# A minibinder against a bacterial GIY-YIG catalytic domain

The binder covered a mixed surface of helices, loops and a little strand on a bacterial GIY-YIG catalytic domain-containing protein. The patch was rich in arginine, with serines, a threonine and a few acidic and nonpolar residues in between.

Target sequence: MTDLDTLDPEAAITALGTATHTLDELTTLPKTAGLYAWWAAPAVLPQLPGPDHPDGENLRLLYVGIASNLRRRIISNHLRRSGSSTLRRTLAGLLLPEQHYRTERTDRVVLIPEDEARLTAWMHTHLRLSWCEHPHPAAVEPAVIGQWAPPLNLDHTSSGAVRDLVHAARTAYNTSA

Starting binder, 78 residues: MKEIFEKIVKKAGKEIEKQFDKEKFKDYDKDIAWIEKFLNKELKKVESQLTMDFDDAMEKLAYMAFDEYEKIKEEKLS

This is the structural model for those sequences.
């Protein structure tokens, strides 16, 4: 089932640190399990720290996620729906002062459809994506997050200042409706 | 946290099978939205037991439940 390379978080980190893709190139996303990373130029969200992309592409890491189907998770969830996309909800919160996104409360706070589309357009303009096929991404995810400490992945390893900033953004989003 | 997630995903799997058996799961986007609602309701019931941010927990639950959805769908098609 597994070999050393399949379980090795350093191989996943290396693969995620290779060439990034614009969101117009996503037809090449595989339908397999894996990890993915979201990147942006430092000027896009300057209040967020993050490790620089190793290839010197003037990009900083924002978020690492996992999926059982990379293509469906990225295209059908992260680029369409705020309900189970921590990335979308956090970005919306961080951008509320400038973008004036409108929300409504159903079973969760969600963006109105027009603003789901506006956020998706913003993501197309400002974000880059990398991914790594991996049959068991949940097994390596903690090590990747522990090593890279992406600012939008809140966990016990996030710094106090970054954690407070992201929490405030998520709170602003959740109280906007 | 692992046991909380496993219990919720087990419940989700049973409900997902019911929705396929009743032929209610016919549109991927609607299926996923239904699952998101289910997961949110179940996670809220145990919110006080979480040792991580609620949204991050929802992200991990979605990974597990969507994986279960794909497995059940494949079994129903074979």
């Amino acid at each position: 089932m597994t070999d050393l390379d399949t379980l090795d978080p350093e191989a996943a980190i290396t693969a995620l640190g290779t060439a990034t893709h614009t969101l117009d190139e996503l037809t090449t996303l595989p339908k397999t399990a894996g990890l993915y990373a979201w990147w942006a130029a430092p000027a896009v969200l300057p209040q967020l720290p993050g490790p620089d992309h190793p290839d010197g592409e003037n990009l900083r890491l924002l978020y690492v996620g996992i999926a059982s189907n990379l293509r469906r998770r990225i295209i059908s969830n992260h680029l369409r729906r705020s309900g189970s996309s921590t990335l979308r909800r956090t970005l919306a919160g961080l951008l509320l002062p400038e973008q004036h996104y409108r929300t409504e409360r159903t079973d969760r706070v969600v963006l109105i459809p027009e603003d789901e589309a506006r956020l998706t357009a913003w993501m197309h303009t400002h974000l880059r994506l990398s991914w790594c096929e991996h049959p068991h991404p949940a097994a390596v995810e903690p090590a990747v997050i522990g090593q890279w400490a992406p600012p939008l992945n809140l966990d016990h390893t996030s710094s106090g200042a970054v954690r407070d900033l992201v929490h405030a953004a998520r709170t602003a989003y959740n109280t906007s409706a | 946290m692992k046991e909380i997630f496993e219990k919720i995903v087990k419940k989700a799997g049973k409900e997902i099978e019911k929705q396929f058996d009743k032929e209610k799961f016919k549109d991927y986007d609607k299926d996923i939205a239904w699952i998101e609602k289910f997961l949110n309701k179940e996670l809220k019931k145990v919110e006080s037991q979480l040792t991580m941010d609620f949204d991050d927990a929802m992200e991990k639950l979605a990974y597990m439940a969507f994986d279960e959805y794909e497995k059940i769908k494949e079994e129903k098609l074979s």

The binder met this surface with its second and third helices and the loop joining them. Each step altered the best design so far, called the parent, and was compared with it. All structures and binding effects here are computed estimates, and only experiments could confirm them.

## Step 1: F54Y

The F54Y substitution was predicted to enhance affinity for the target. On the binder's third helix, phenylalanine and tyrosine alike only grazed target R108, so direct contacts did not explain the gain. Elsewhere, binder E36 gained a hydrogen bond to the backbone of target S84, and binder K60 lost its salt bridge to target E141. F54Y was carried forward.

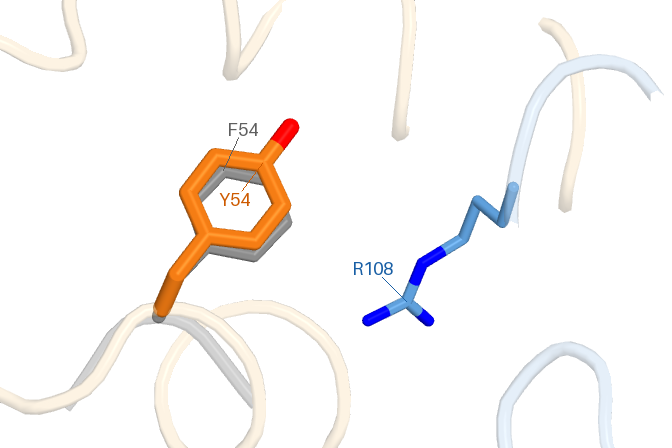
F54Y beside target R108, with the old side chain gray, the new one orange and target residues blue. Here and below, any dashes link polar atoms that lie close in one sampled model; the text follows the consensus of the predictions, so the two can differ.

## Step 2: K60H

Once K60H was introduced, the modelled interaction strengthened. This third-helix lysine had no steady target contact in the parent, and histidine only brushed target E141. Shedding a positive charge may have helped against an arginine-rich surface, though the contacts offered little evidence. K60H joined the parent.

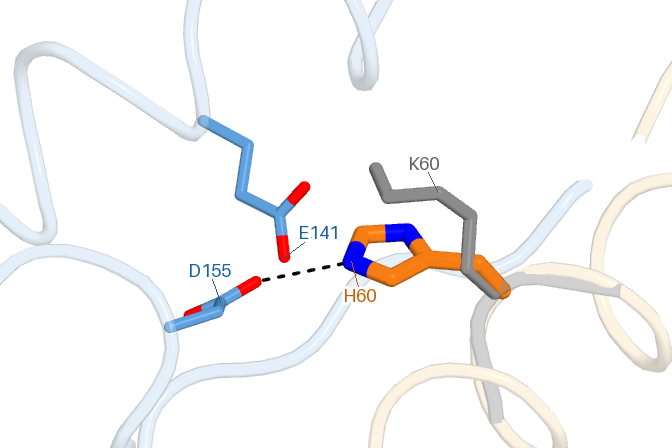
K60H with target E141 and D155.

## Step 3: Y63E

Y63E had essentially no effect on predicted binding. The binder's Y63, on the third helix, had rested against target I66, A67, S68, P137 and A138. Glutamate gave up that packing for salt bridges to target R72 and R73, apparently an even trade. The parent kept its tyrosine.

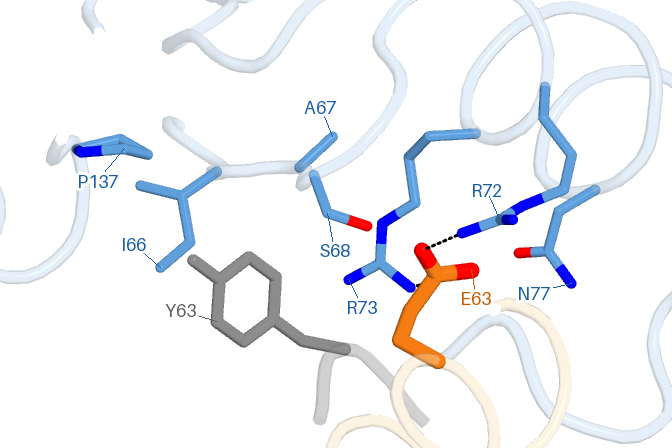
Binder Y63E with target I66, A67, S68, R72, R73, N77 and P137.

## Step 4: E36F

The E36F variant was predicted to bind far less tightly than the parent. On the second helix, E36 had formed a salt bridge with target R81, lain against G83 and S84, and hydrogen bonded to the side chain and backbone of S84. Phenylalanine leaned on target S84 and R108, but a nonpolar ring could not replace the charge pairing or hydrogen bonds, which probably explained the loss. E36 stayed.

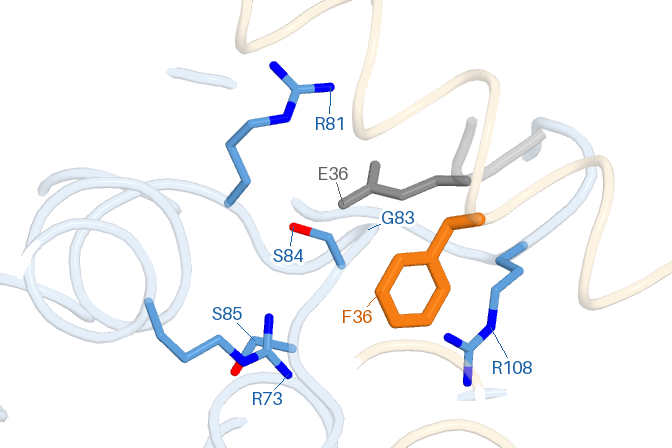
E36F with target R73, R81, G83, S84, S85 and R108.

## Step 5: Y63I

The Y63I substitution reduced computed affinity. Isoleucine barely reached target I66 and R73, and binder D67 lost its contact with target S68. Seemingly, this smaller side chain surrendered the tyrosine's broad packing without the salt bridges that had compensated in Y63E. It was not kept.

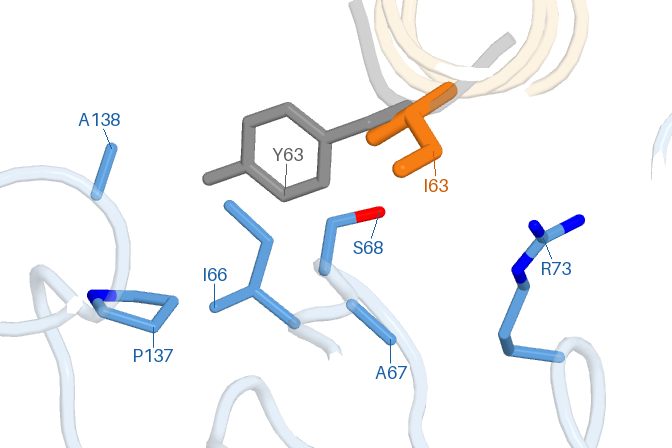
Binder Y63I with target I66, A67, S68, R73, P137 and A138.

## Step 6: E59K

With E59K in place, the predicted interaction weakened sharply. E59, on the third helix, had formed a salt bridge with target R73 and hydrogen bonds to target Y63 and to the side chain and backbone of T86. The variant could not be placed on the target with confidence, so its contacts were unknown. Reversing the charge beside R73 was a plausible cause, and E59 was retained.

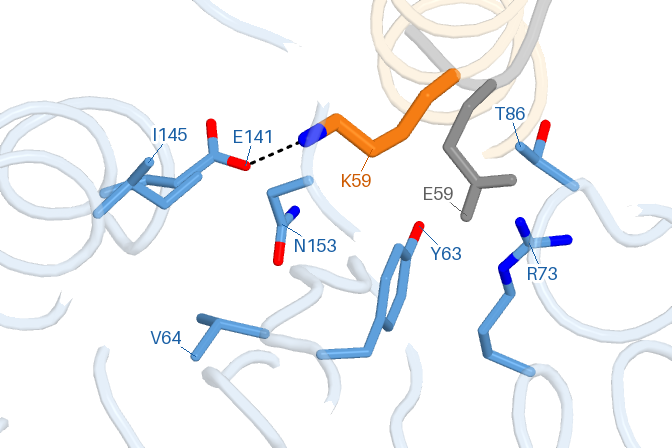
E59K with target Y63, V64, R73, T86, E141, I145 and N153.

## Step 7: E36N

E36N was strongly unfavorable for modelled binding. The shorter, neutral asparagine still touched target S84, but lacked the glutamate's hydrogen bonds there and its salt bridge to R81. Together with E36F, this suggested that neither bulk nor polarity sufficed, and that the position needed glutamate's charge, its reach or both. The parent was unchanged.

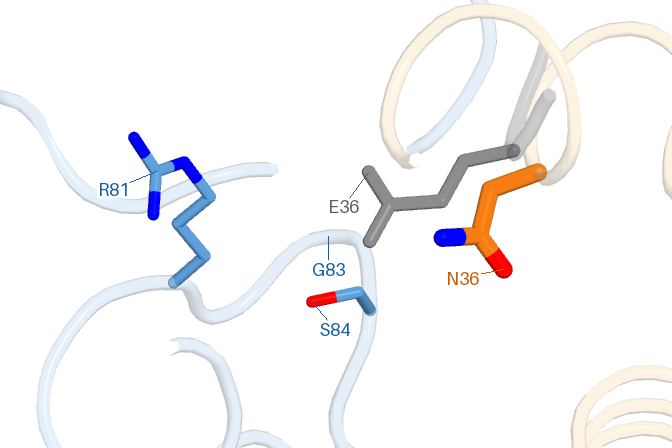
E36N with target R81, G83 and S84.

## Step 8: D56A

The D56A complex was computed to be much weaker than the parent's. This third-helix aspartate had formed a salt bridge with target R170 while sitting near the like-charged D155. Alanine only skimmed target L154. Binder D55 took up a bridge to R170, but binder E36 lost its own to target R81, so the damage may have spread beyond the mutated site. D56 stayed.

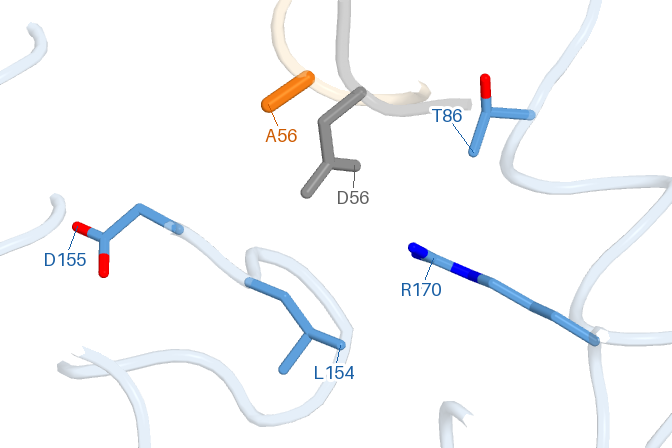
D56A with target T86, L154, D155 and R170.

## Step 9: Y54Q

The Y54Q substitution was expected to lower affinity. Tyrosine had made only glancing contact with target R108, and glutamine made no steady contact at all. So small a difference did not account for the result, although the ring may have helped support the start of the binder's third helix. Y54 remained.

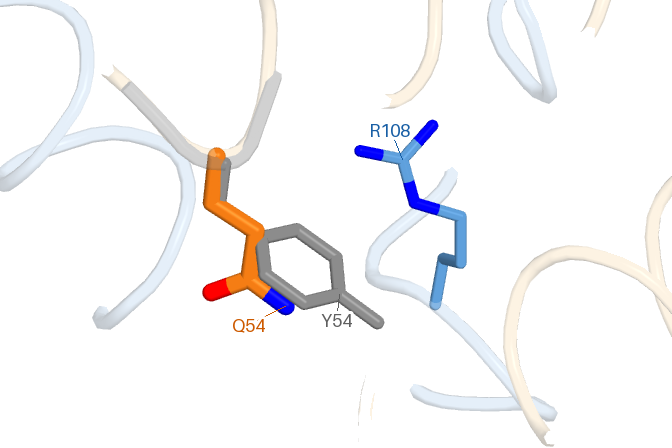
Y54Q with target R108.

## Step 10: M58F and Y63E

Once M58F and Y63E were introduced together, the predicted interaction grew stronger. On the third helix, M58 had packed against target R108, whereas phenylalanine reached both R108 and S84. E63 again traded packing for salt bridges to target R72 and R73. Binder I32 gained contact with target R81, while binder E36 lost its hydrogen bonds to S84.

Y63E alone had been neutral on this same parent, so the comparison pointed to M58F, perhaps because a flat ring suited the arginine and the neighboring loop. Whether F58 would have helped without E63 was untested. Both mutations were carried forward.

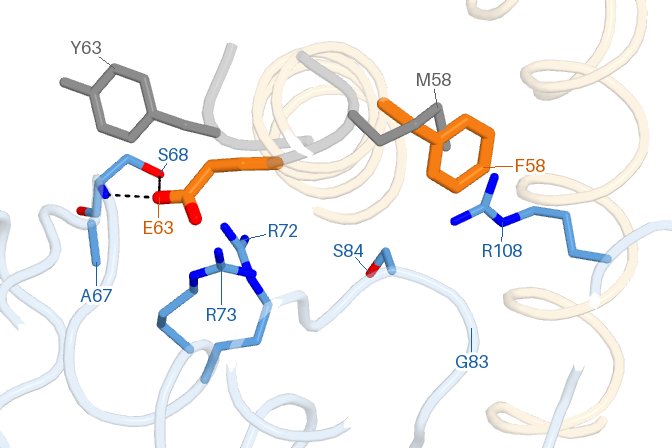
Binder M58F and Y63E with target A67, S68, R72, R73, G83, S84 and R108.

## Step 11: E59R

E59R carried a large predicted penalty. Arginine hydrogen bonded to target Y63, but lost the glutamate's salt bridge to R73 and its hydrogen bonds to T86. As with E59K, a long, positive side chain appeared ill suited to a site flanked by a target arginine. The parent kept E59.

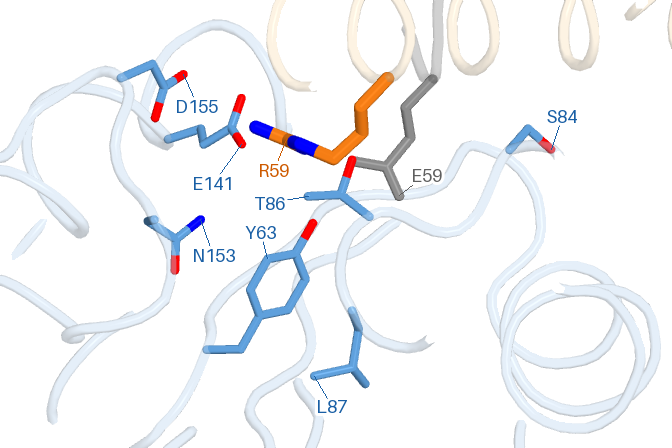
E59R with target Y63, S84, T86, L87, E141, N153 and D155.

## Step 12: D53R and E63W

The variant with D53R and E63W was modelled as binding less tightly than the parent. In the binder's loop, D53 had paired with target R170. Arginine kept the contact with target L154 and paired with D155 instead, but came close to the like-charged R163. W63 lay against target R73 in place of the bridges to R72 and R73, and binder E59 also lost its bridge to R73. Either mutation could have been responsible, and neither was kept.

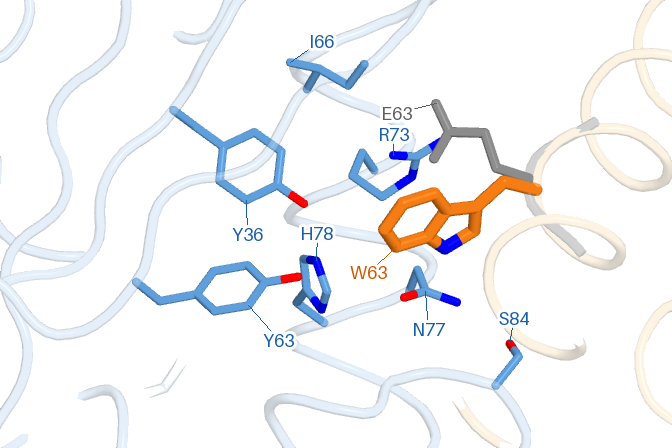
Binder E63W with target Y36, Y63, I66, R73, N77, H78 and S84.

## Step 13: D29A and D55N

The D29A and D55N substitutions together greatly reduced predicted affinity. On the second helix, alanine gave up D29's salt bridge to target R80 and scarcely touched R81. On the third, D55 had formed salt bridges with target R89 and R108 and a hydrogen bond with N174; asparagine only packed against R89 and hydrogen bonded to R108. Lost charge pairing was the likely cause, though the share of each mutation was unknown. Both aspartates stayed.

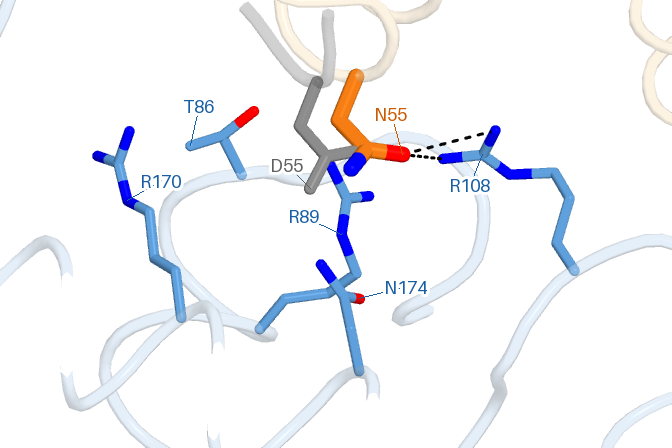
D55N with target T86, R89, R108, R170 and N174.

## Step 14: D53E

After D53E was introduced, the computed interaction was about as strong as before. The longer acid still packed against target L154 and moved its salt bridge from R170 to R163. This loop position apparently accepted either arginine as a partner. With nothing gained, the parent kept D53.

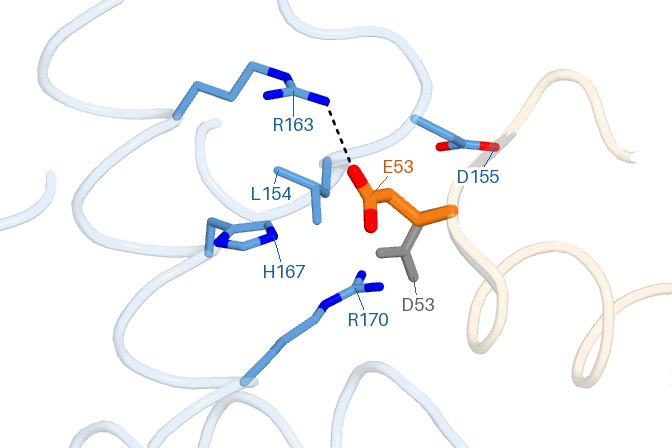
D53E with target L154, D155, R163, H167 and R170.

## Step 15: E59S

E59S was unfavorable for predicted binding. Serine hydrogen bonded to target R73 and the backbone of S84, but lost the glutamate's salt bridge to R73 and its hold on T86. The penalty was smaller than those of lysine and arginine, suggesting that removing the negative charge hurt and that a large positive side chain hurt more. E59 was retained.

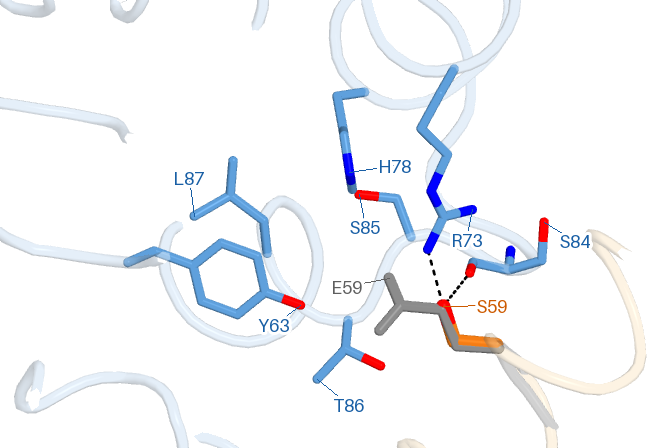
E59S with target Y63, R73, H78, S84, S85, T86 and L87.

## Step 16: N40H

The N40H variant was expected to hold the target far more weakly than the parent did. On the second helix, both side chains packed against target D107 and R108, but the hydrogen bond moved from the side chain of D107 to its backbone. Binder D53 also lost contact with target L154. The ring may have fitted less well than the small amide, though these modest shifts did not explain so large a drop. N40 stayed.

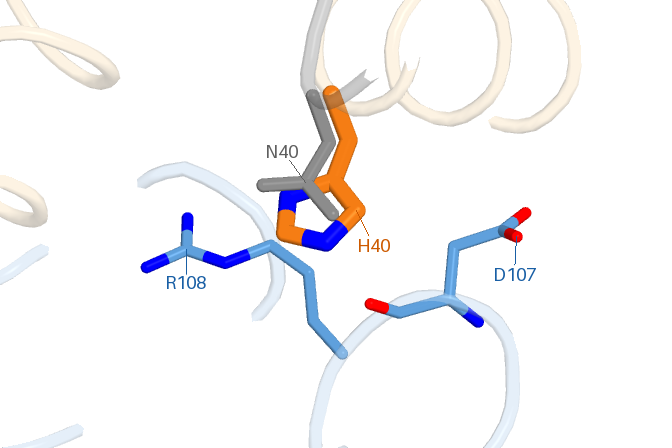
N40H with target D107 and R108.

## Step 17: E70K

The E70K substitution was predicted to cut affinity steeply. Farther along the third helix, glutamate had only grazed target R72, and lysine only grazed N69. Direct contacts did not explain the loss, but electrostatics act at a distance, and the charge reversal may have been costly near R72. It was not adopted.

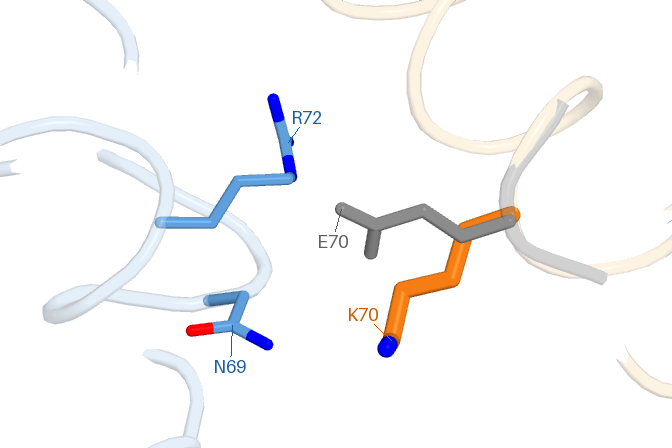
E70K with target N69 and R72.

## The resulting design

The best design came from step 10 and carried F54Y, M58F, K60H and Y63E. It was predicted to bind far better than the starting binder, with a confidently modelled interface.

Final sequence: MKEIFEKIVKKAGKEIEKQFDKEKFKDYDKDIAWIEKFLNKELKKVESQLTMDYDDAFEHLAEMAFDEYEKIKEEKLS

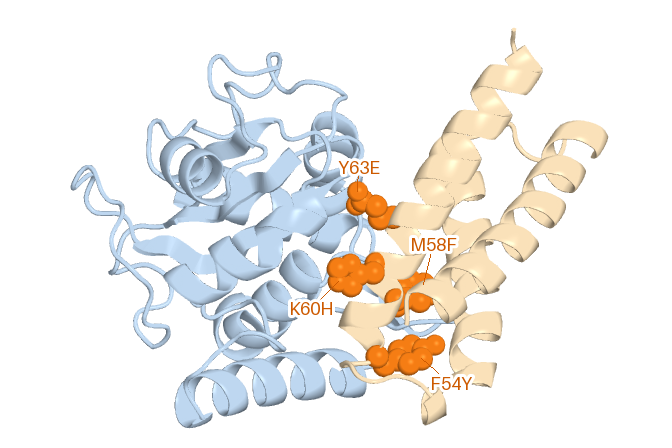
The whole final complex, with the target pale blue, the binder pale orange and side chains that differ from the start shown as orange spheres.

## What this target wants from a binder

Above all, the predictions favored acidic side chains facing the target's arginines. The clearest cases were binder E59 against target R73 and T86, E36 against R81 and the G83–S84 loop, and D56 against R170. Binder D29, facing R80, and D55, facing R89 and R108, were supported only as a pair. Binder position 53 accepted either aspartate or glutamate.

Around these charges, the models preferred phenylalanine at binder position 58, against target S84 and R108, and asparagine at 40, beside D107. Position 63 worked with either tyrosine's packing or glutamate's salt bridges to R72 and R73, but less well with isoleucine. Y54, H60 and E70 were favored despite little direct contact, for reasons that remained uncertain.

The changes to avoid, according to the predictions, were positive side chains at binder positions 59 and 70, neutral replacements for the acids at 36, 56 and 59, histidine at 40 and glutamine at 54.